The target is the catalytic subunit of molybdopterin synthase from Alcaligenaceae, an enzyme that helps build the molybdenum cofactor. The site spans strands, loops and helices, mixing aromatic side chains with charged ones.

Target sequence: MVIVQETDFDAAALTAQLRERSAGKAGALVSFTGYVRDYAQDQATHTLFLEHYPGMCEREIQTICDTAQSRWNTLEPIVVHRYGALHHKEQIVFVAVASAHRGDSFKACEYIIDALKTRAPFWKREILSGGKQFWVQQRDADTQKTDLWDNPPSGTPS

The starting minibinder, 92 residues long: SEEEENRRQMKQMAKDMERALRKLAKKASGKDARRIERLAERARELRESDLSYEEIHAGLKAIMAEADRVARRSGLSAAFLMMAFGSSIDYD

Structure prediction before any mutation:
Amino acid sequence: MVIVQETDFDAAALTAQLRERSAGKAGALVSFTGYVRDYAQDQATHTLFLEHYPGMCEREIQTICDTAQSRWNTLEPIVVHRYGALHHKEQIVFVAVASAHRGDSFKACEYIIDALKTRAPFWKREILSGGKQFWVQQRDADTQKTDLWDNPPSGTPS
Amino acid sequence: SEEEENRRQMKQMAKDMERALRKLAKKASGKDARRIERLAERARELRESDLSYEEIHAGLKAIMAEADRVARRSGLSAAFLMMAFGSSIDYD
Repeated sequence: MVIVQETDFDAAALTAQLRERSAGKAGALVSFTGYVRDYAQDQATHTLFLEHYPGMCEREIQTICDTAQSRWNTLEPIVVHRYGALHHKEQIVFVAVASAHRGDSFKACEYIIDALKTRAPFWKREILSGGKQFWVQQRDADTQKTDLWDNPPSGTPS
Repeated sequence: SEEEENRRQMKQMAKDMERALRKLAKKASGKDARRIERLAERARELRESDLSYEEIHAGLKAIMAEADRVARRSGLSAAFLMMAFGSSIDYD
């Protein structure tokens, strides 16, 4: 289940949903919740703003989930990713994976998180106190940039 | 200033998008290659413009939406255009 939404989500309810449909099939459930971090005193009112690309975003996340599910024999993962204005301490993303064994559940969950961090198509900007806004872009993927431009990683559609 | 910094960031994004679109065009053929090349030219025009950062950003979003449609129709992946769009989201 892949959902990209502006509104908040209930991580406990999502965990319970996966637990219910995995009952009797899974021996382990692993989940991750990502939050907007509070950086030092000078960033206390920092707001993260994520702009997404509808359709493309969901397709990329679904591909990541399908790869993880196939590779580690998990049940269908749950991923909920937010966009829009995210204030400090708010939830950004939820990932949950269930499988027969904990090793596969941990690996699949970590793979999804790592892939989301680098492949989810969001434009990121920061909104500081007083409403000033700064666009943030990934500048330091130089050793991987040529490879990704020409040869997408395994599990990414070509 | 905020305007100057954001215009610099948007112009860098436009440069990266132009480069990525030209690579995508080389993988396409015929009408689709020409359409993607025109999108790359539009990205360059935004980079060279006197537009505000908001206007450049809106233009890049429109270019990206069209590039996705052309790539999907042509059986190509637009996934590597992600490198033009931005930052990894740091959740750890």

The structures here are computed, so every effect on binding is a prediction rather than a measurement. Each variant is made from and compared with the working design, the best so far. Residues belong to the binder unless marked as the target's.

Is predicted binding preserved in the Lys23Leu + Ser87Gln + Ser88Asp variant? Yes, essentially. Leu23 rests against target Trp149, while Gln87 trades a hydrogen bond to the target's Val136 backbone for contact with its Lys124. Position 88 still bonds to that lysine through the binder's backbone, which may explain its tolerance. Ties leave the working design unchanged.

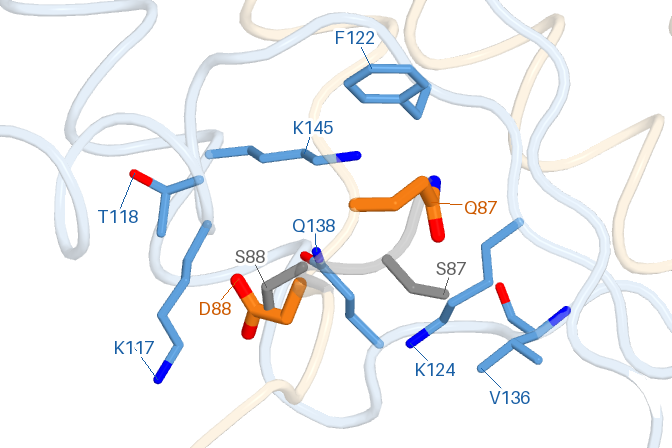
Ser87Gln + Ser88Asp near target Lys124 and Val136, with old side chains gray, new ones orange and target residues blue. Dashes in these pictures mark polar contacts in a single prediction; the text counts only contacts that most of the models share.

Up, down or flat: where does Lys23Arg + Ser87Gly send modelled binding? Flat. Arg23 finds no lasting partner, and Gly87 loses the bond to target Val136, so that bond appears dispensable. Neither mutation is kept.

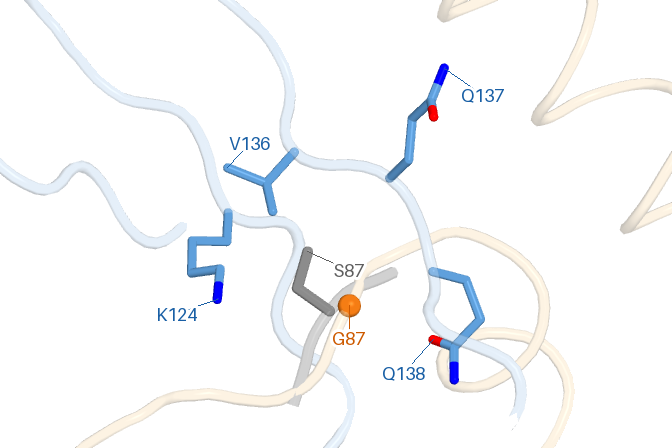
Ser87Gly beside target Val136, Gln137 and Gln138.

Is Asn6Leu + Asp68Met predicted to bind more tightly or more loosely than the working design? Far more loosely, and it is dropped. Asn6 hydrogen-bonds to the backbone of target Gln133 and Trp135, and Asp68 forms a salt bridge with target Arg59. Hydrophobic replacements can do neither, but the variant cannot be placed reliably, and neither mutation can be blamed alone.

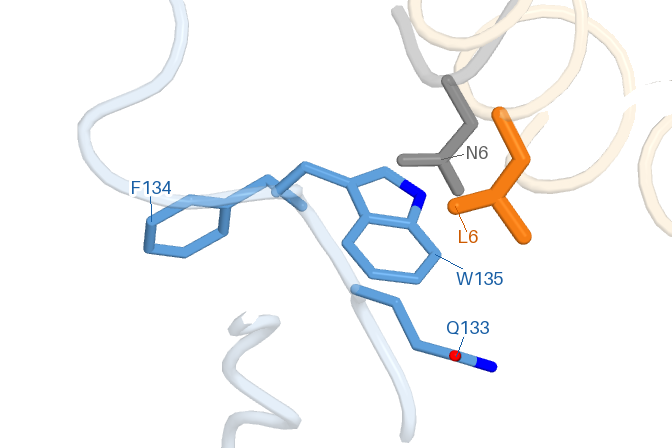
Asn6Leu beside target Gln133, Phe134 and Trp135.

Is Ser77Arg + Leu81Tyr expected to make a better binder? No, a poorer one, so it is set aside. Neither original residue holds a steady contact with the target, and the variant's placement is uncertain, leaving the loss unexplained.

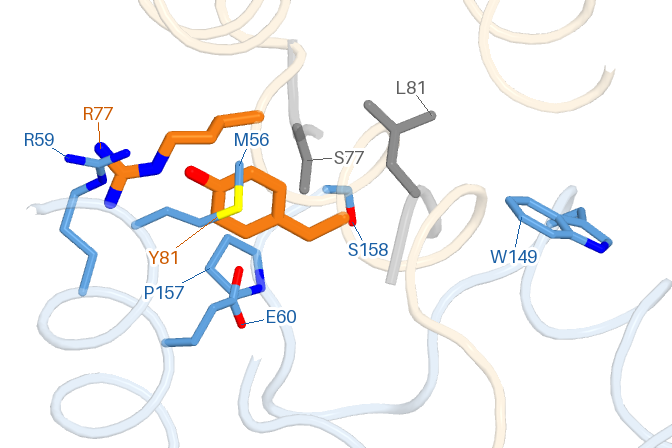
Ser77Arg + Leu81Tyr laid onto the earlier pose, with target Met56, Arg59, Glu60 and Trp149.

Is computed binding preserved, improved or reduced after Phe80Val + Phe85Trp? Preserved. Trp85 lies against target Trp123, as the phenylalanine does. The smaller Val80 lets go of target Trp149, while elsewhere Ala79 gains target Glu60 and Gln9 loses its packing against target Trp135. These changes may offset one another, and the working design stands.

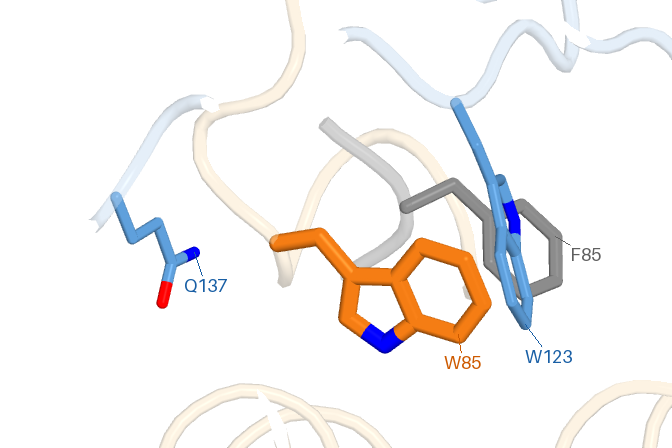
Phe85Trp near target Trp123 and Gln137, with the old binder laid onto the new pose.

Is it true that His57Leu + Lys61Trp + Ser77Asp would leave binding unaffected? No, it is predicted to drop, and the variant is discarded. In helix 3, His57 hydrogen-bonds to target Glu51 and Lys61 pairs with its charge, while both touch target Trp123. Ser77 has no regular partner. Leaving the glutamate without either polar neighbour could be costly, though there is no trustworthy pose to confirm it.

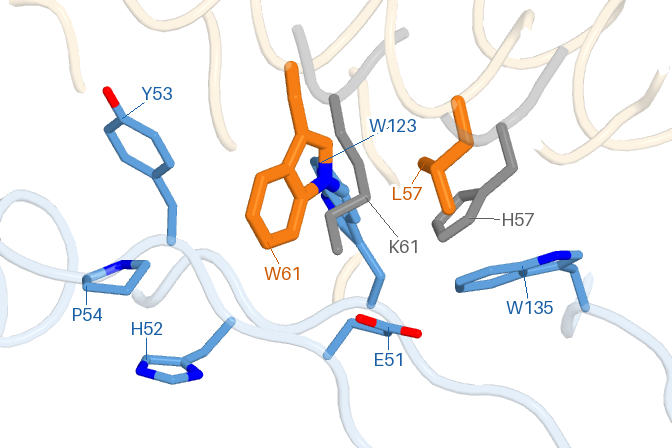
His57Leu + Lys61Trp among target Glu51, Tyr53, Trp123 and Trp135.

Does predicted binding survive Gln9Gly + His57Tyr + Ser87Pro? Yes, about unchanged. Tyr57 keeps histidine's partners and adds a hydrogen bond to target Trp123, Gly9 gives up target Trp135 and Gln137, and Pro87 meets target Lys124. The binder also shifts, bringing helix 1 against target Trp149 but breaking Lys61's salt bridge. The trade seems even, and nothing is carried forward.

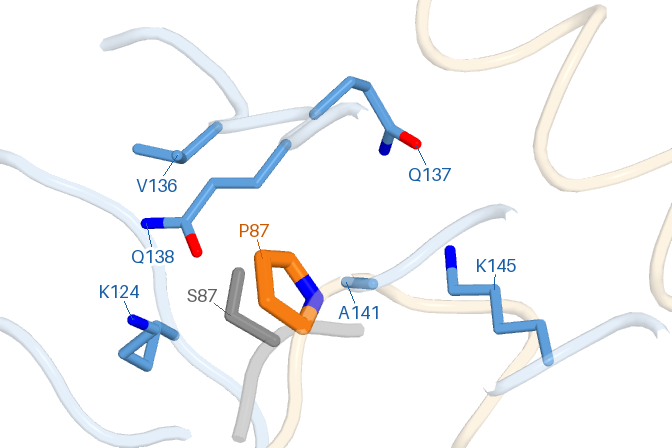
Ser87Pro near target Lys124 and Val136.

Does Lys23His + Ala78Gln move computed binding up or down, or leave it flat? Flat. His23 settles against target Trp149, and Gln78 only grazes the target helix bearing Met56, Arg59 and Glu60. Elsewhere Leu81 reaches that methionine, but Asp16 approaches the like-charged target Asp142, perhaps cancelling any gain. The starting sequence remains the working design.

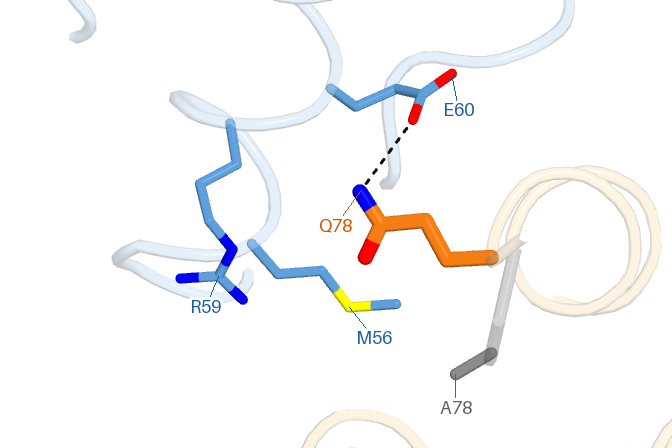
Ala78Gln beside target Met56, Arg59 and Glu60.

Should we expect Asn6Leu + Tyr53Glu + Arg72Leu to bind more tightly or more loosely? More tightly, and it becomes the working design. Leu6 swaps hydrogen bonds for packing against target Gln133 and Phe134, and Glu53 hydrogen-bonds to target Trp135 where tyrosine only leaned on it. Leu72 still touches target Arg59 but no longer puts a positive charge beside it, plausibly relieving repulsion.

The credit is shared. Still, Asn6Leu is evidently tolerable here, which casts suspicion on Asp68Met in the earlier pairing.

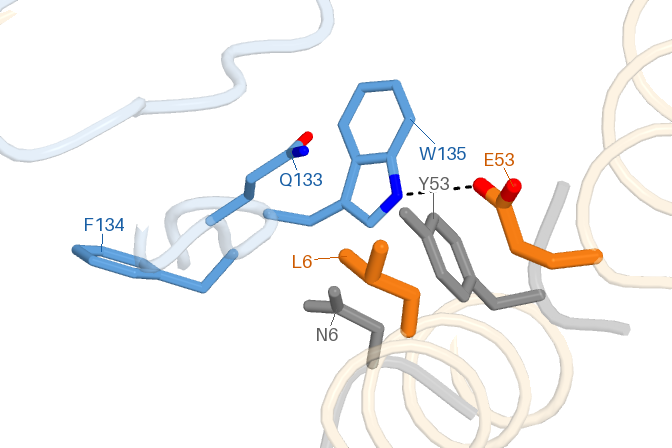
Asn6Leu + Tyr53Glu with target Gln133, Phe134 and Trp135.

Is the His57Trp + Ala79Gln version a better binder in the model? No, it is poorer and is not kept. Trp57 still touches target Trp123 and Trp135 but loses the hydrogen bond to target Glu51. Gln79 bonds to target Glu60 while giving up alanine's fit against target Met56 and Pro121, and nearby Met82 and Met83 shed contacts. Either the missing bond or a disturbed helix 4 could be responsible.

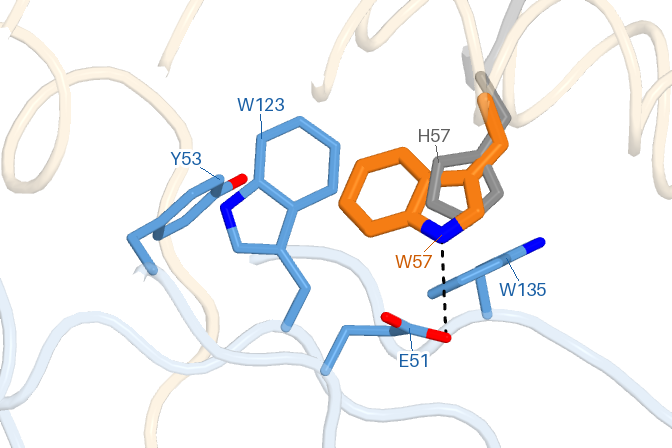
His57Trp among target Glu51, Trp123 and Trp135.

Following Glu2Gln + Lys61Tyr, is predicted binding preserved, improved or reduced? Improved, and both mutations are adopted. Gln2 retains the contacts with target Lys132 and Gln133. Lys61 by now touches only target Trp123, whereas Tyr61 fits against the target's Glu51, Tyr53 and Trp123 and hydrogen-bonds to its His52 backbone. A ring with a polar tip seems well suited to this aromatic patch, though it is not tested alone.

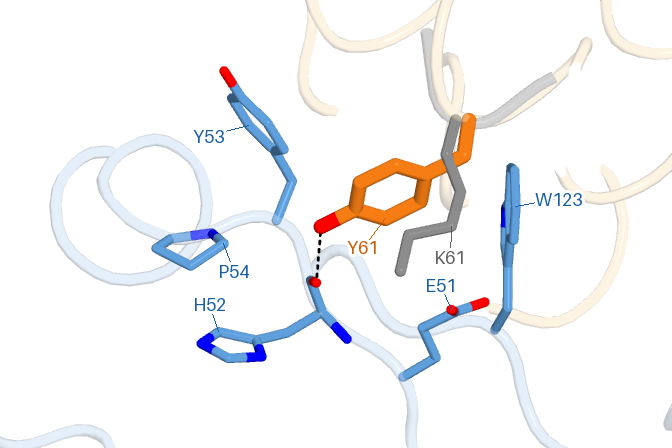
Lys61Tyr with target Glu51, His52, Tyr53 and Trp123.

Would Lys23Arg + Met64Leu leave binding unaffected? No, it is predicted to rise, so both join the working design. Position 23 has no stable contact before or after. Leu64 keeps methionine's contact with target Met56 and adds target Tyr53, suggesting that the branched side chain fits better, although an indirect contribution from Arg23 remains possible.

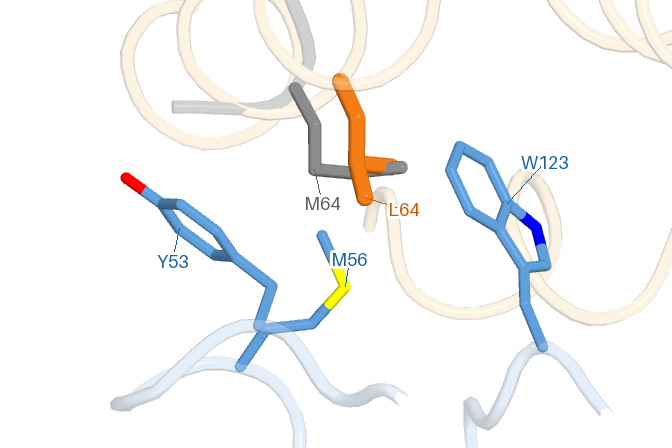
Met64Leu beside target Tyr53, Met56 and Trp123.

Is modelled binding preserved with Met13Ser + Arg23Ser + Phe85His? No, it is reduced, and the working design stays. Met13 spans target Trp123 and Trp135, and the short, polar serine holds neither. His85 touches both rings, where phenylalanine only brushes the target, and position 23 remains unengaged. The lost methionine packing is the likeliest cause.

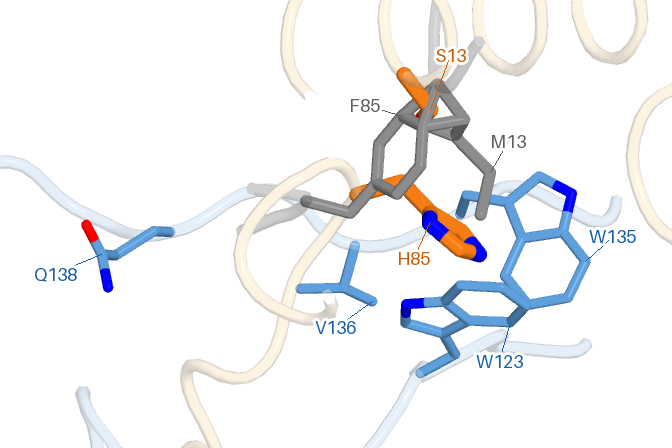
Met13Ser + Phe85His near target Trp123 and Trp135.

Up, down or flat: what is the prediction for Ala79His + Ala84Phe? Down, so both alanines stay. His79 has the same target partners as alanine, and Phe84 merely skims target Gln137 and Gln138. The contacts offer no clear explanation, though crowding at position 79 would also fit the earlier glutamine variant.

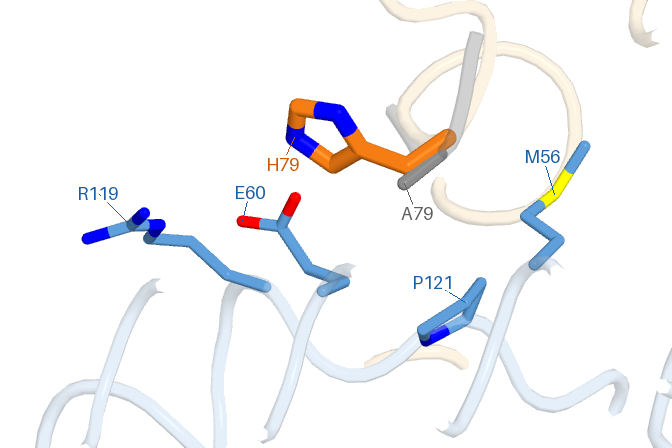
Ala79His among target Met56, Glu60 and Pro121.

Is Glu41Asp + Asp90Asn expected to bind more tightly or more loosely? Neither; it does about as well and is not adopted. Position 41 makes no lasting contact, and Asn90 replaces a salt bridge to target Arg37 with a hydrogen bond, apparently an adequate substitute.

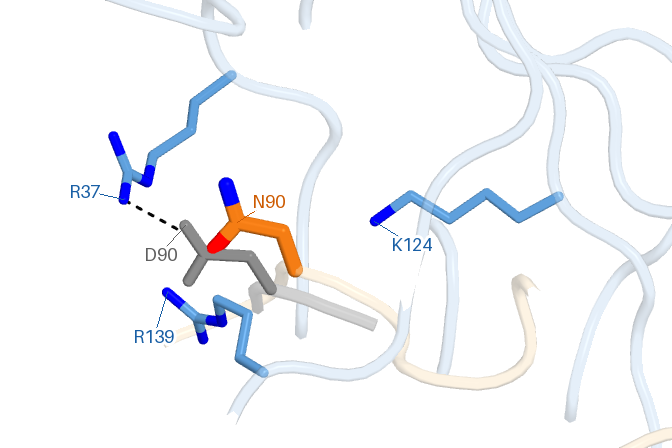
Asp90Asn near target Arg37, Lys124 and Arg139.

The best design overall carries Glu2Gln + Asn6Leu + Lys23Arg + Tyr53Glu + Lys61Tyr + Met64Leu + Arg72Leu. It is predicted to bind far better than the start, and its interface is modelled with confidence.

Its sequence: SQEEELRRQMKQMAKDMERALRRLAKKASGKDARRIERLAERARELRESDLSEEEIHAGLYAILAEADRVALRSGLSAAFLMMAFGSSIDYD

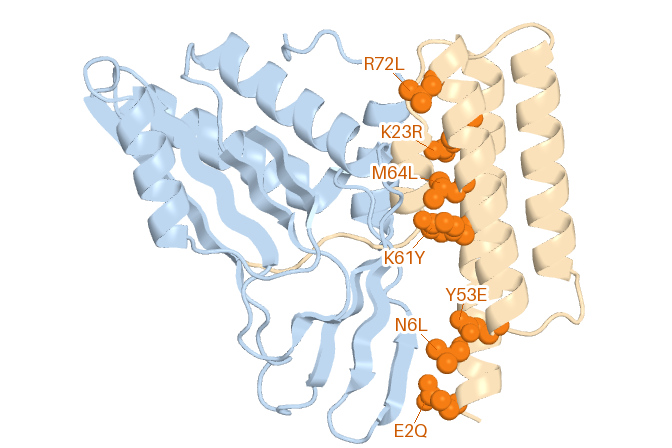
The final complex, with the target pale blue, the binder pale orange and side chains that differ from the start as orange spheres.

So what does this target want? The predictions favor covering its Trp123 and Trp135 with flexible hydrophobic side chains, here Met10, Met13 and Met17 from helix 1. On helix 3, they favor a hydrogen-bond acceptor at 53, a ring at 57 that can bond to target Glu51, tyrosine at 61 and leucine at 64. Around target Arg59, they favor an acid at 68 and an uncharged residue at 72. Since the mutations come in groups, these individual preferences are inferences.

On helix 4, the favored arrangement is a small Ala79 with Met82 and Met83 seated against the target. The tail adds hydrophobic packing through Ile89 and Tyr91 and a salt bridge from Asp92 to target Lys117, although no variant tests those three. Positions 23, 87, 88 and 90 look more forgiving. The predictions argue against adding bulk at 79, shrinking Met13, or stripping target Glu51 and Arg59 of their polar partners.